Interviewer: The target is a B box-type domain-containing protein from a Thermoprotei archaeon: MECEICGNSVKVVNVCKICGRVVCSYDFNKSKNICLACEMALCEICGTYLSIGYCKKCERLICEDCSVKVGAEYICRECMRYDHEKR

The starting binder is a nanobody: DVQLVESGGGLVQPGGSLRLSCAASGRISRRDFMGWFRQAPGKEREFVVAILRSVIRYDAVSLEGRFTISRDNAKNTVYLQINSLRPEDTAVYYCASQSRDNFLNARNEDYVAYWGQGTLVTVSS

Numbering each chain sequentially, how does it sit?

Designer: Binder residues Leu52, Phe103 and Leu104 cover the target's helical Leu36 and Met40 patch. Around it, the binder's Arg30 and Arg53 form salt bridges with target Glu44, and Arg57 with target Asp27. These structures and all the outcomes, however plausible, are computed rather than measured.

Interviewer: Each candidate modifies the incumbent, the best binder so far. Does arginine 30 to valine, in CDR1, make it less sticky?

Designer: No, it is predicted to be about equally sticky, so the incumbent stays. Packing against target Glu59 replaces the Glu44 salt bridge, apparently an even trade.

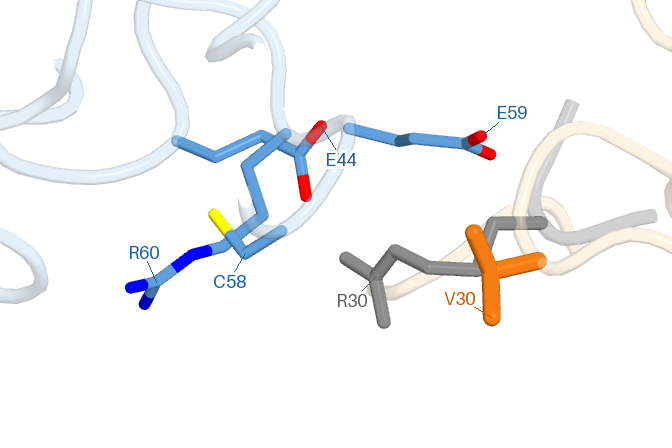
Arginine 30 to valine near target Glu44, Glu59 and Arg60, with the old side chain gray, the new orange and target residues blue. Only one of the repeated predictions is pictured each time, with dashes for its possible hydrogen bonds; a bond that most other predictions lack is treated as absent in the text.

Interviewer: Is tyrosine 58 to phenylalanine, in CDR2, stronger or weaker?

Designer: Weaker, in the prediction, with no reliable pose. Tyr58 only grazes target Tyr26, so contacts don't explain why losing its hydroxyl hurts.

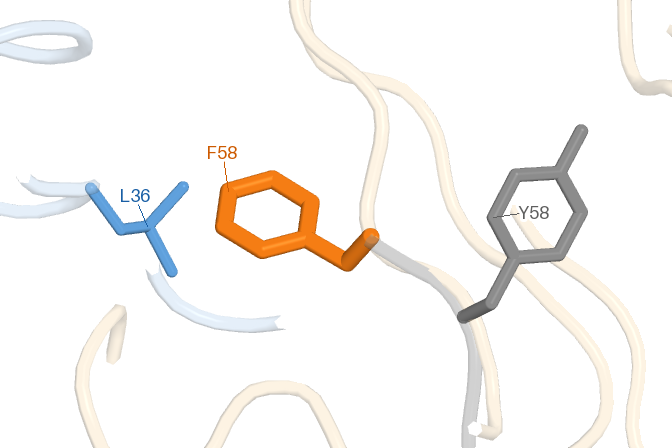
Tyrosine 58 to phenylalanine, overlaid on the earlier pose, near target Leu36.

Interviewer: Does serine 99 to lysine, in CDR3, give a stronger binder?

Designer: Yes, it is predicted stronger and becomes the incumbent. Neither residue steadily touches the target, though the added positive charge might suit its acidic surface.

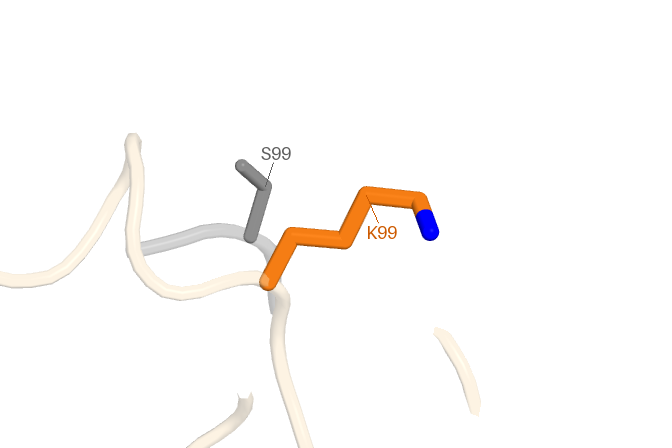
Serine 99 to lysine, with no target residue close enough to draw.

Interviewer: Does phenylalanine 33 to valine, in CDR1, reduce stickiness?

Designer: No, predicted stickiness rises, and we keep it. Neither residue holds a target contact, but shedding bulk may let the loops resettle. Binder Arg53 gains target Leu61, Val55 gains Met40, and Arg57 hydrogen-bonds to Tyr26's backbone. Lost are the binder-to-target links from Leu52 to Met40, Arg57 to Asp27 and Arg100 to Tyr54.

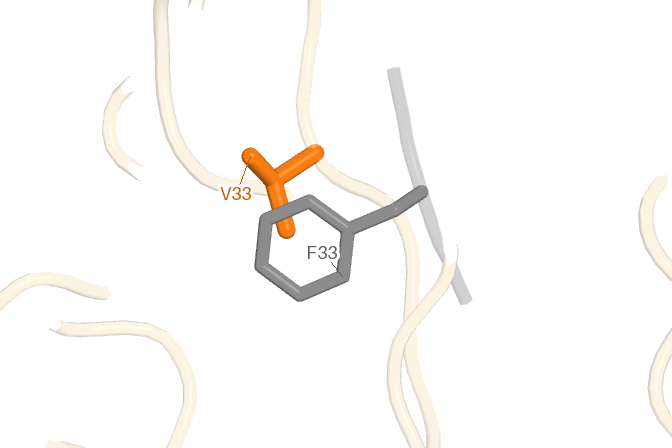
Phenylalanine 33 to valine, with no target residue close enough to draw.

Interviewer: Is aspartate 101 to isoleucine, in CDR3, stronger or weaker?

Designer: Far weaker, as modelled, without a dependable pose. Asp101 hydrogen-bonds to target Tyr54, which isoleucine's hydrocarbon side chain cannot do.

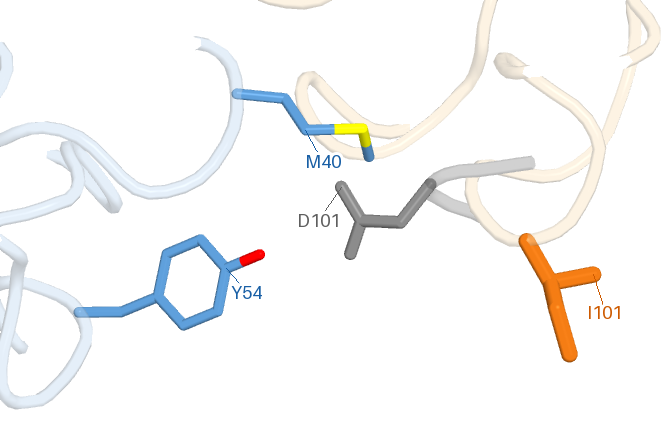
Aspartate 101 to isoleucine, overlaid on the earlier pose, near target Met40 and Tyr54.

Interviewer: Is the arginine 57 to aspartate candidate, in CDR2, stronger?

Designer: No, it is predicted much weaker, and its placement is uncertain. Besides its backbone bond to target Tyr26, Arg57 rests against Tyr26 and Leu36 and now pairs with Glu39. Aspartate is shorter and probably repels that glutamate.

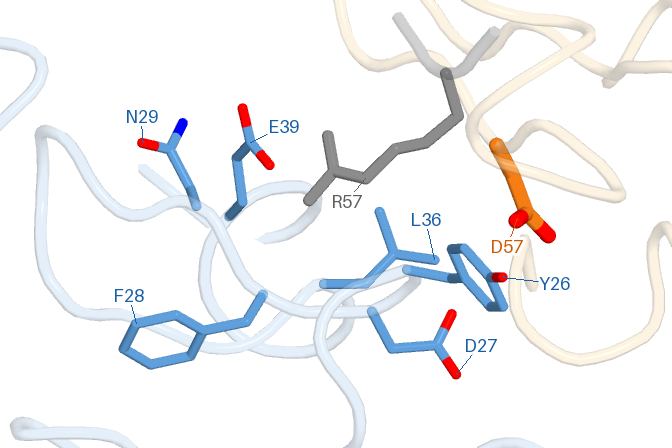
Arginine 57 to aspartate near target Tyr26, Asp27, Leu36 and Glu39.

Interviewer: Does valine 55 to tryptophan, also in CDR2, lessen stickiness?

Designer: Yes, predicted stickiness falls sharply, and no convincing pose emerges. Val55 nestles against target Glu39 and Met40, where a double ring probably lacks room.

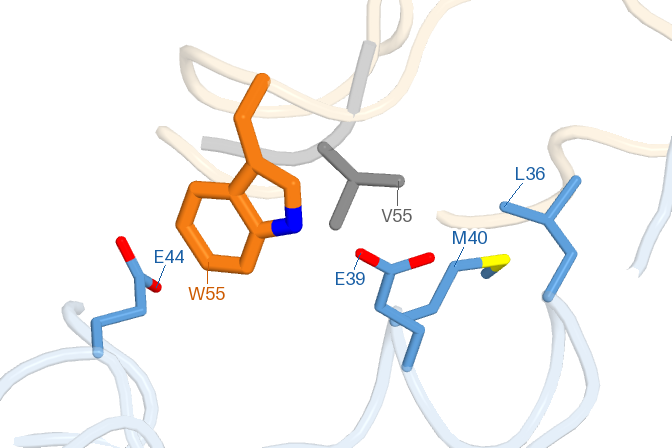
Valine 55 to tryptophan near target Leu36, Glu39 and Met40.

Interviewer: And valine 55 to methionine, stronger or weaker?

Designer: Predicted weaker, though less severely. Methionine touches the same two target residues, but binder Arg57 loses its bond to Tyr26's backbone. Both replacements suggest this spot suits a compact side chain.

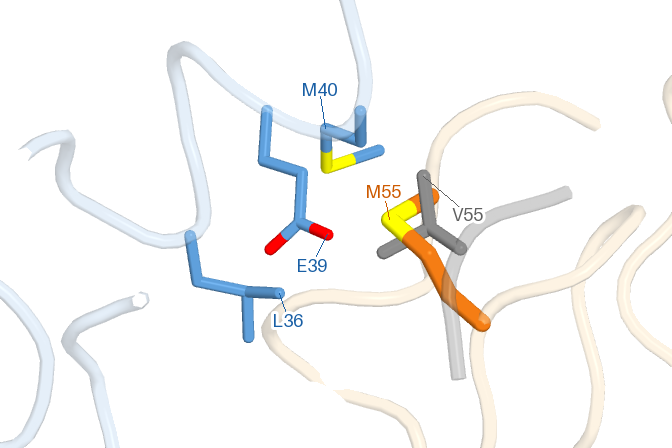
Valine 55 to methionine near target Leu36, Glu39 and Met40.

Interviewer: Do arginine 30 to histidine, arginine 53 to tyrosine and arginine 57 to phenylalanine together strengthen binding?

Designer: No, the computed binding is far weaker, with no trustworthy pose. The three arginines supply salt bridges to target Glu44 and Glu39 that largely uncharged rings cannot match, but the blame can't be divided.

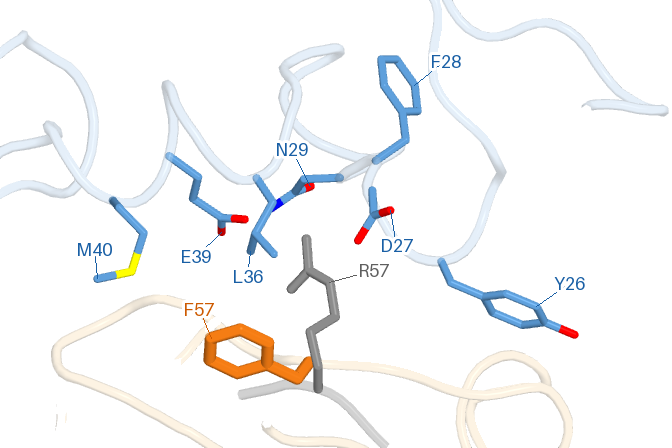
Arginine 57 to phenylalanine near target Tyr26, Leu36 and Glu39.

Interviewer: In CDR3, do glutamine 98 to alanine, asparagine 102 to aspartate and leucine 104 to glycine make it less sticky?

Designer: No, it is predicted stickier, and all three carry forward. Positions 98 and 102 have no steady target contact before or after. Leu104 lies against target Ile5, Leu36 and Met40, whereas glycine merely brushes the surface.

Binder Phe103's backbone now hydrogen-bonds to target Tyr26, Asn105 reaches Cys6, and Leu52 regains Met40, while Val55 loses Met40 and Arg57 loses Leu36. Glycine may let the loop settle closer, but no single replacement can take the credit.

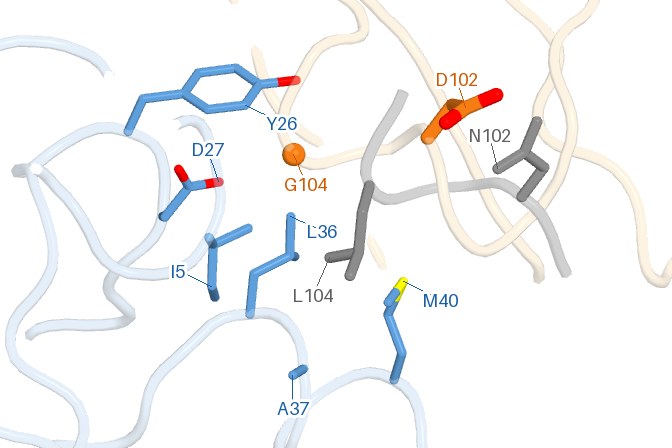
Leucine 104 to glycine and asparagine 102 to aspartate near target Ile5, Tyr26, Leu36 and Met40.

Interviewer: Is arginine 31 to proline, in CDR1, stronger or weaker?

Designer: Much weaker, by prediction, with no settled pose. Arg31 leans on target Tyr54; proline removes that long side chain and may distort the loop.

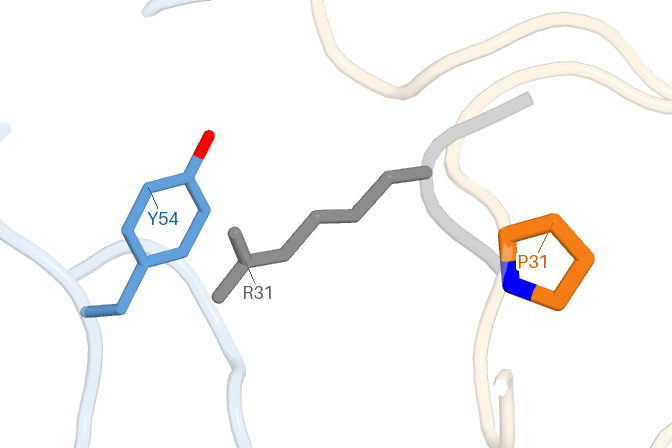
Arginine 31 to proline near target Tyr54.

Interviewer: Is the phenylalanine 103 to tyrosine candidate, in CDR3, stronger?

Designer: No, it is predicted far weaker. The ring still covers target Leu36 and Met40 and adds Ala37, but the backbone bond to Tyr26 disappears. A hydroxyl may sit poorly on this greasy patch.

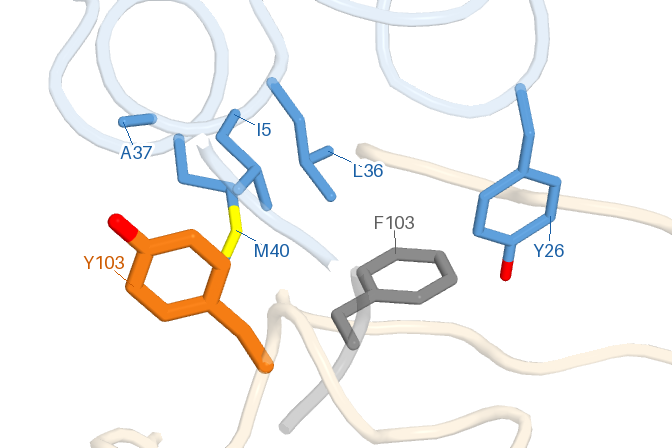
Phenylalanine 103 to tyrosine near target Tyr26, Leu36, Ala37 and Met40.

Interviewer: Does phenylalanine 103 to methionine reduce stickiness?

Designer: Yes, greatly, in the model. Both the packing and the backbone bond survive, so contacts don't explain it. Taken with tyrosine, this suggests a need for a flat, wholly nonpolar ring.

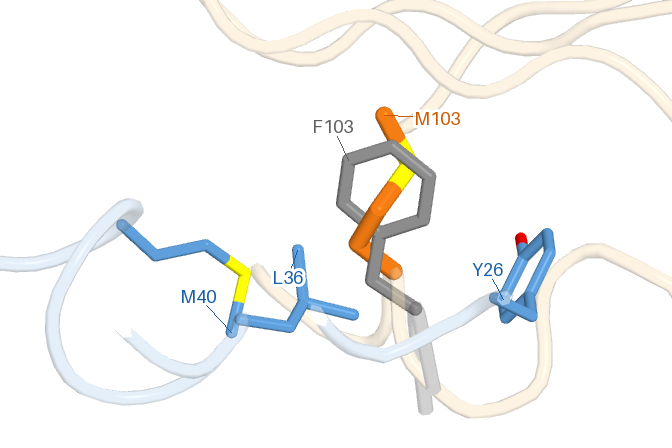
Phenylalanine 103 to methionine near target Tyr26, Leu36 and Met40.

Interviewer: Is arginine 53 to histidine alone, in CDR2, stronger or weaker?

Designer: Predicted stronger, making it the incumbent. Histidine keeps the hydrogen bond to target Met40's backbone and the packing against Glu44, giving up the salt bridge and Leu61. Binder Arg30 gains packing on target Glu59 and Arg60, and Arg100 bonds to Met40's backbone. Perhaps the smaller residue lets these arginines fit better.

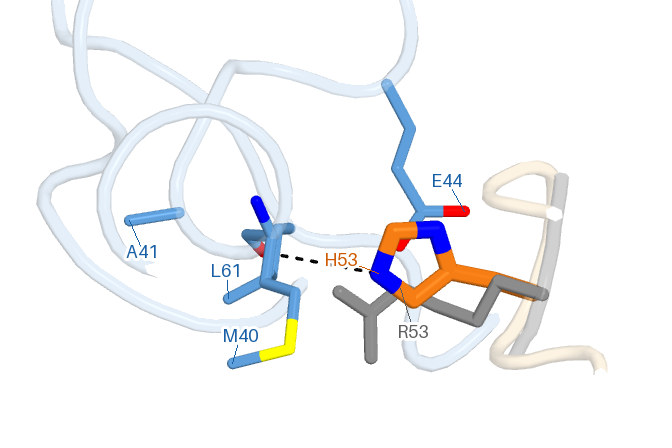
Arginine 53 to histidine near target Met40, Glu44 and Leu61.

Interviewer: Does tyrosine 58 to leucine strengthen binding?

Designer: No, it is predicted far weaker and lacks a reliable pose. The slight touch on target Tyr26 again explains little. Since phenylalanine also loses, both ring and hydroxyl may support the binder's own shape.

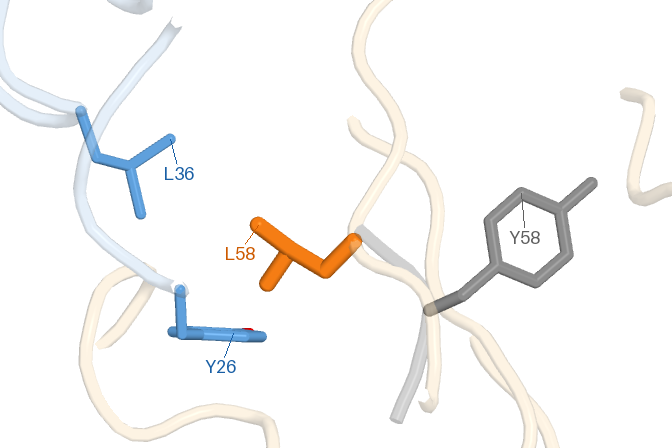
Tyrosine 58 to leucine, overlaid on the earlier pose, near target Tyr26 and Leu36.

Interviewer: Do arginine 30 to isoleucine, tyrosine 58 to lysine and, in CDR3, alanine 106 to serine lower stickiness?

Designer: Yes, predicted stickiness drops steeply. Ile30 loses arginine's hold on target Glu44, Glu59 and Arg60. Lys58 still skims target Tyr26, while Ser106 loses alanine's faint touch there. Binder Phe103's backbone bond and Asn105's Cys6 contact also vanish. Losing Tyr58 is a suspect, but the effects aren't separable.

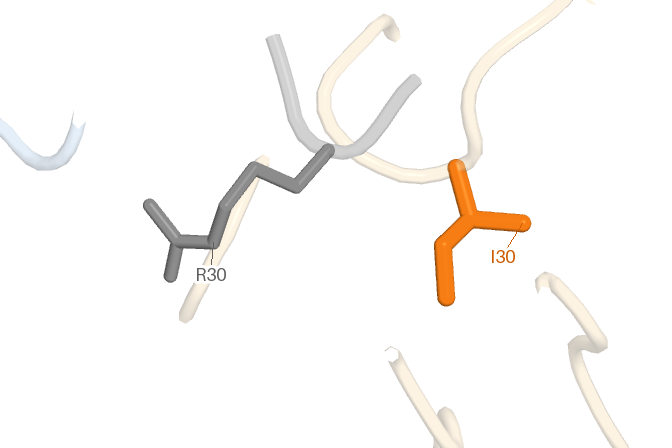
Arginine 30 to isoleucine, with the old binder overlaid on the new pose and no target residue close enough to draw.

Interviewer: Is glycine 104 to valine stronger or weaker?

Designer: Weaker, as computed. Valine packs against target Ile5 and Leu36, and binder His53 gains Leu61. However, framework Phe47 and Phe103's backbone both let go of target Tyr26, and Asn105 leaves Cys6. A side chain here seems to prop the loop away.

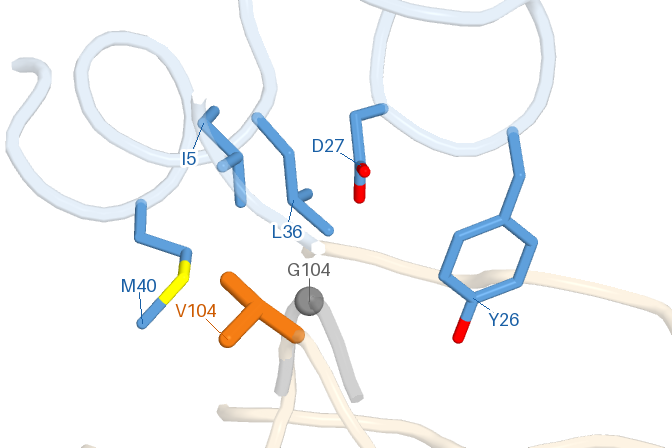
Glycine 104 to valine near target Ile5, Tyr26 and Leu36.

Interviewer: Is a candidate with arginine 57 to threonine, arginine 100 to lysine and arginine 107 to histidine stronger?

Designer: No, it is predicted much weaker, with no credible pose. Arg57's network is at stake, along with CDR3's Arg100 on target Met40 and Arg107 on Tyr26. Shorter side chains may fail to reach, though none is tested alone here.

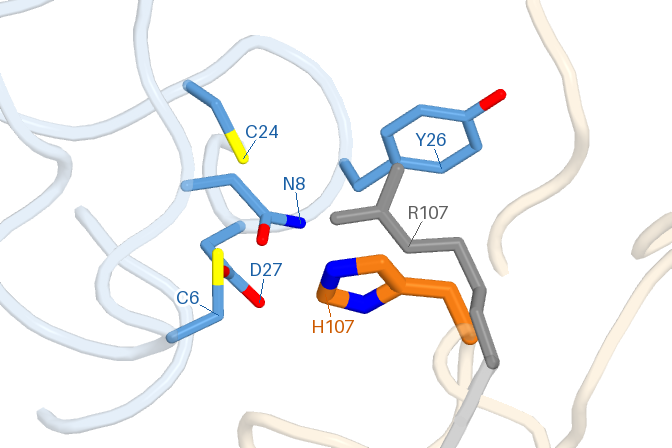
Arginine 107 to histidine near target Cys6, Tyr26 and Asp27.

Interviewer: Which design comes out best overall?

Designer: The one carrying Val33, His53, Ala98, Lys99, Asp102 and Gly104. It has a confidently modelled interface and is predicted to bind far better than the start: DVQLVESGGGLVQPGGSLRLSCAASGRISRRDVMGWFRQAPGKEREFVVAILHSVIRYDAVSLEGRFTISRDNAKNTVYLQINSLRPEDTAVYYCASAKRDDFGNARNEDYVAYWGQGTLVTVSS

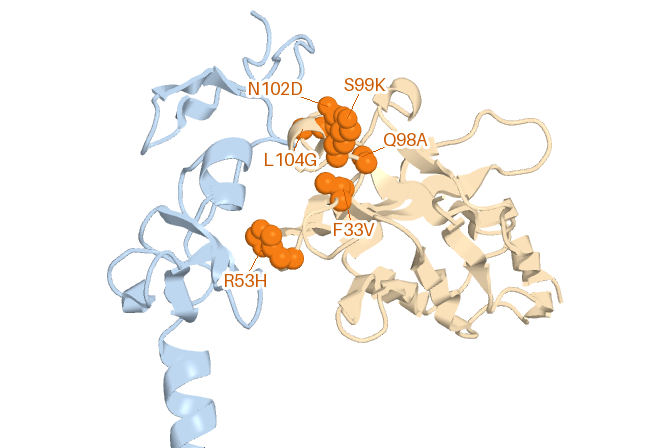
The final complex, target pale blue and binder pale orange, with side chains that differ from the start as orange spheres.

Interviewer: What does this target want from a binder?

Designer: The predictions favor nonpolar cover for target Leu36 and Met40, from phenylalanine at binder position 103, helped by Leu52. Target Tyr26 gathers the binder's Phe47, Arg57, Arg107 and Phe103's backbone, an arrangement glycine at 104 seems to permit.

Around that core, they favor a long, positive Arg57 for target Glu39, with compact Val55 alongside, and hydrogen bonds from His53 and Arg100 to target Met40's backbone. Binder Arg30 pairs with target Glu44, though valine does about as well in the starting design, and Arg31 rests on target Tyr54. With little or no direct contact, the binder's Val33, Tyr58 and Lys99 also matter.

The predictions disfavor bulk at binder position 55, negative charge at 57, proline at 31, isoleucine in place of Asp101, replacing several interface arginines at once, and even conservative replacements of Tyr58 or Phe103.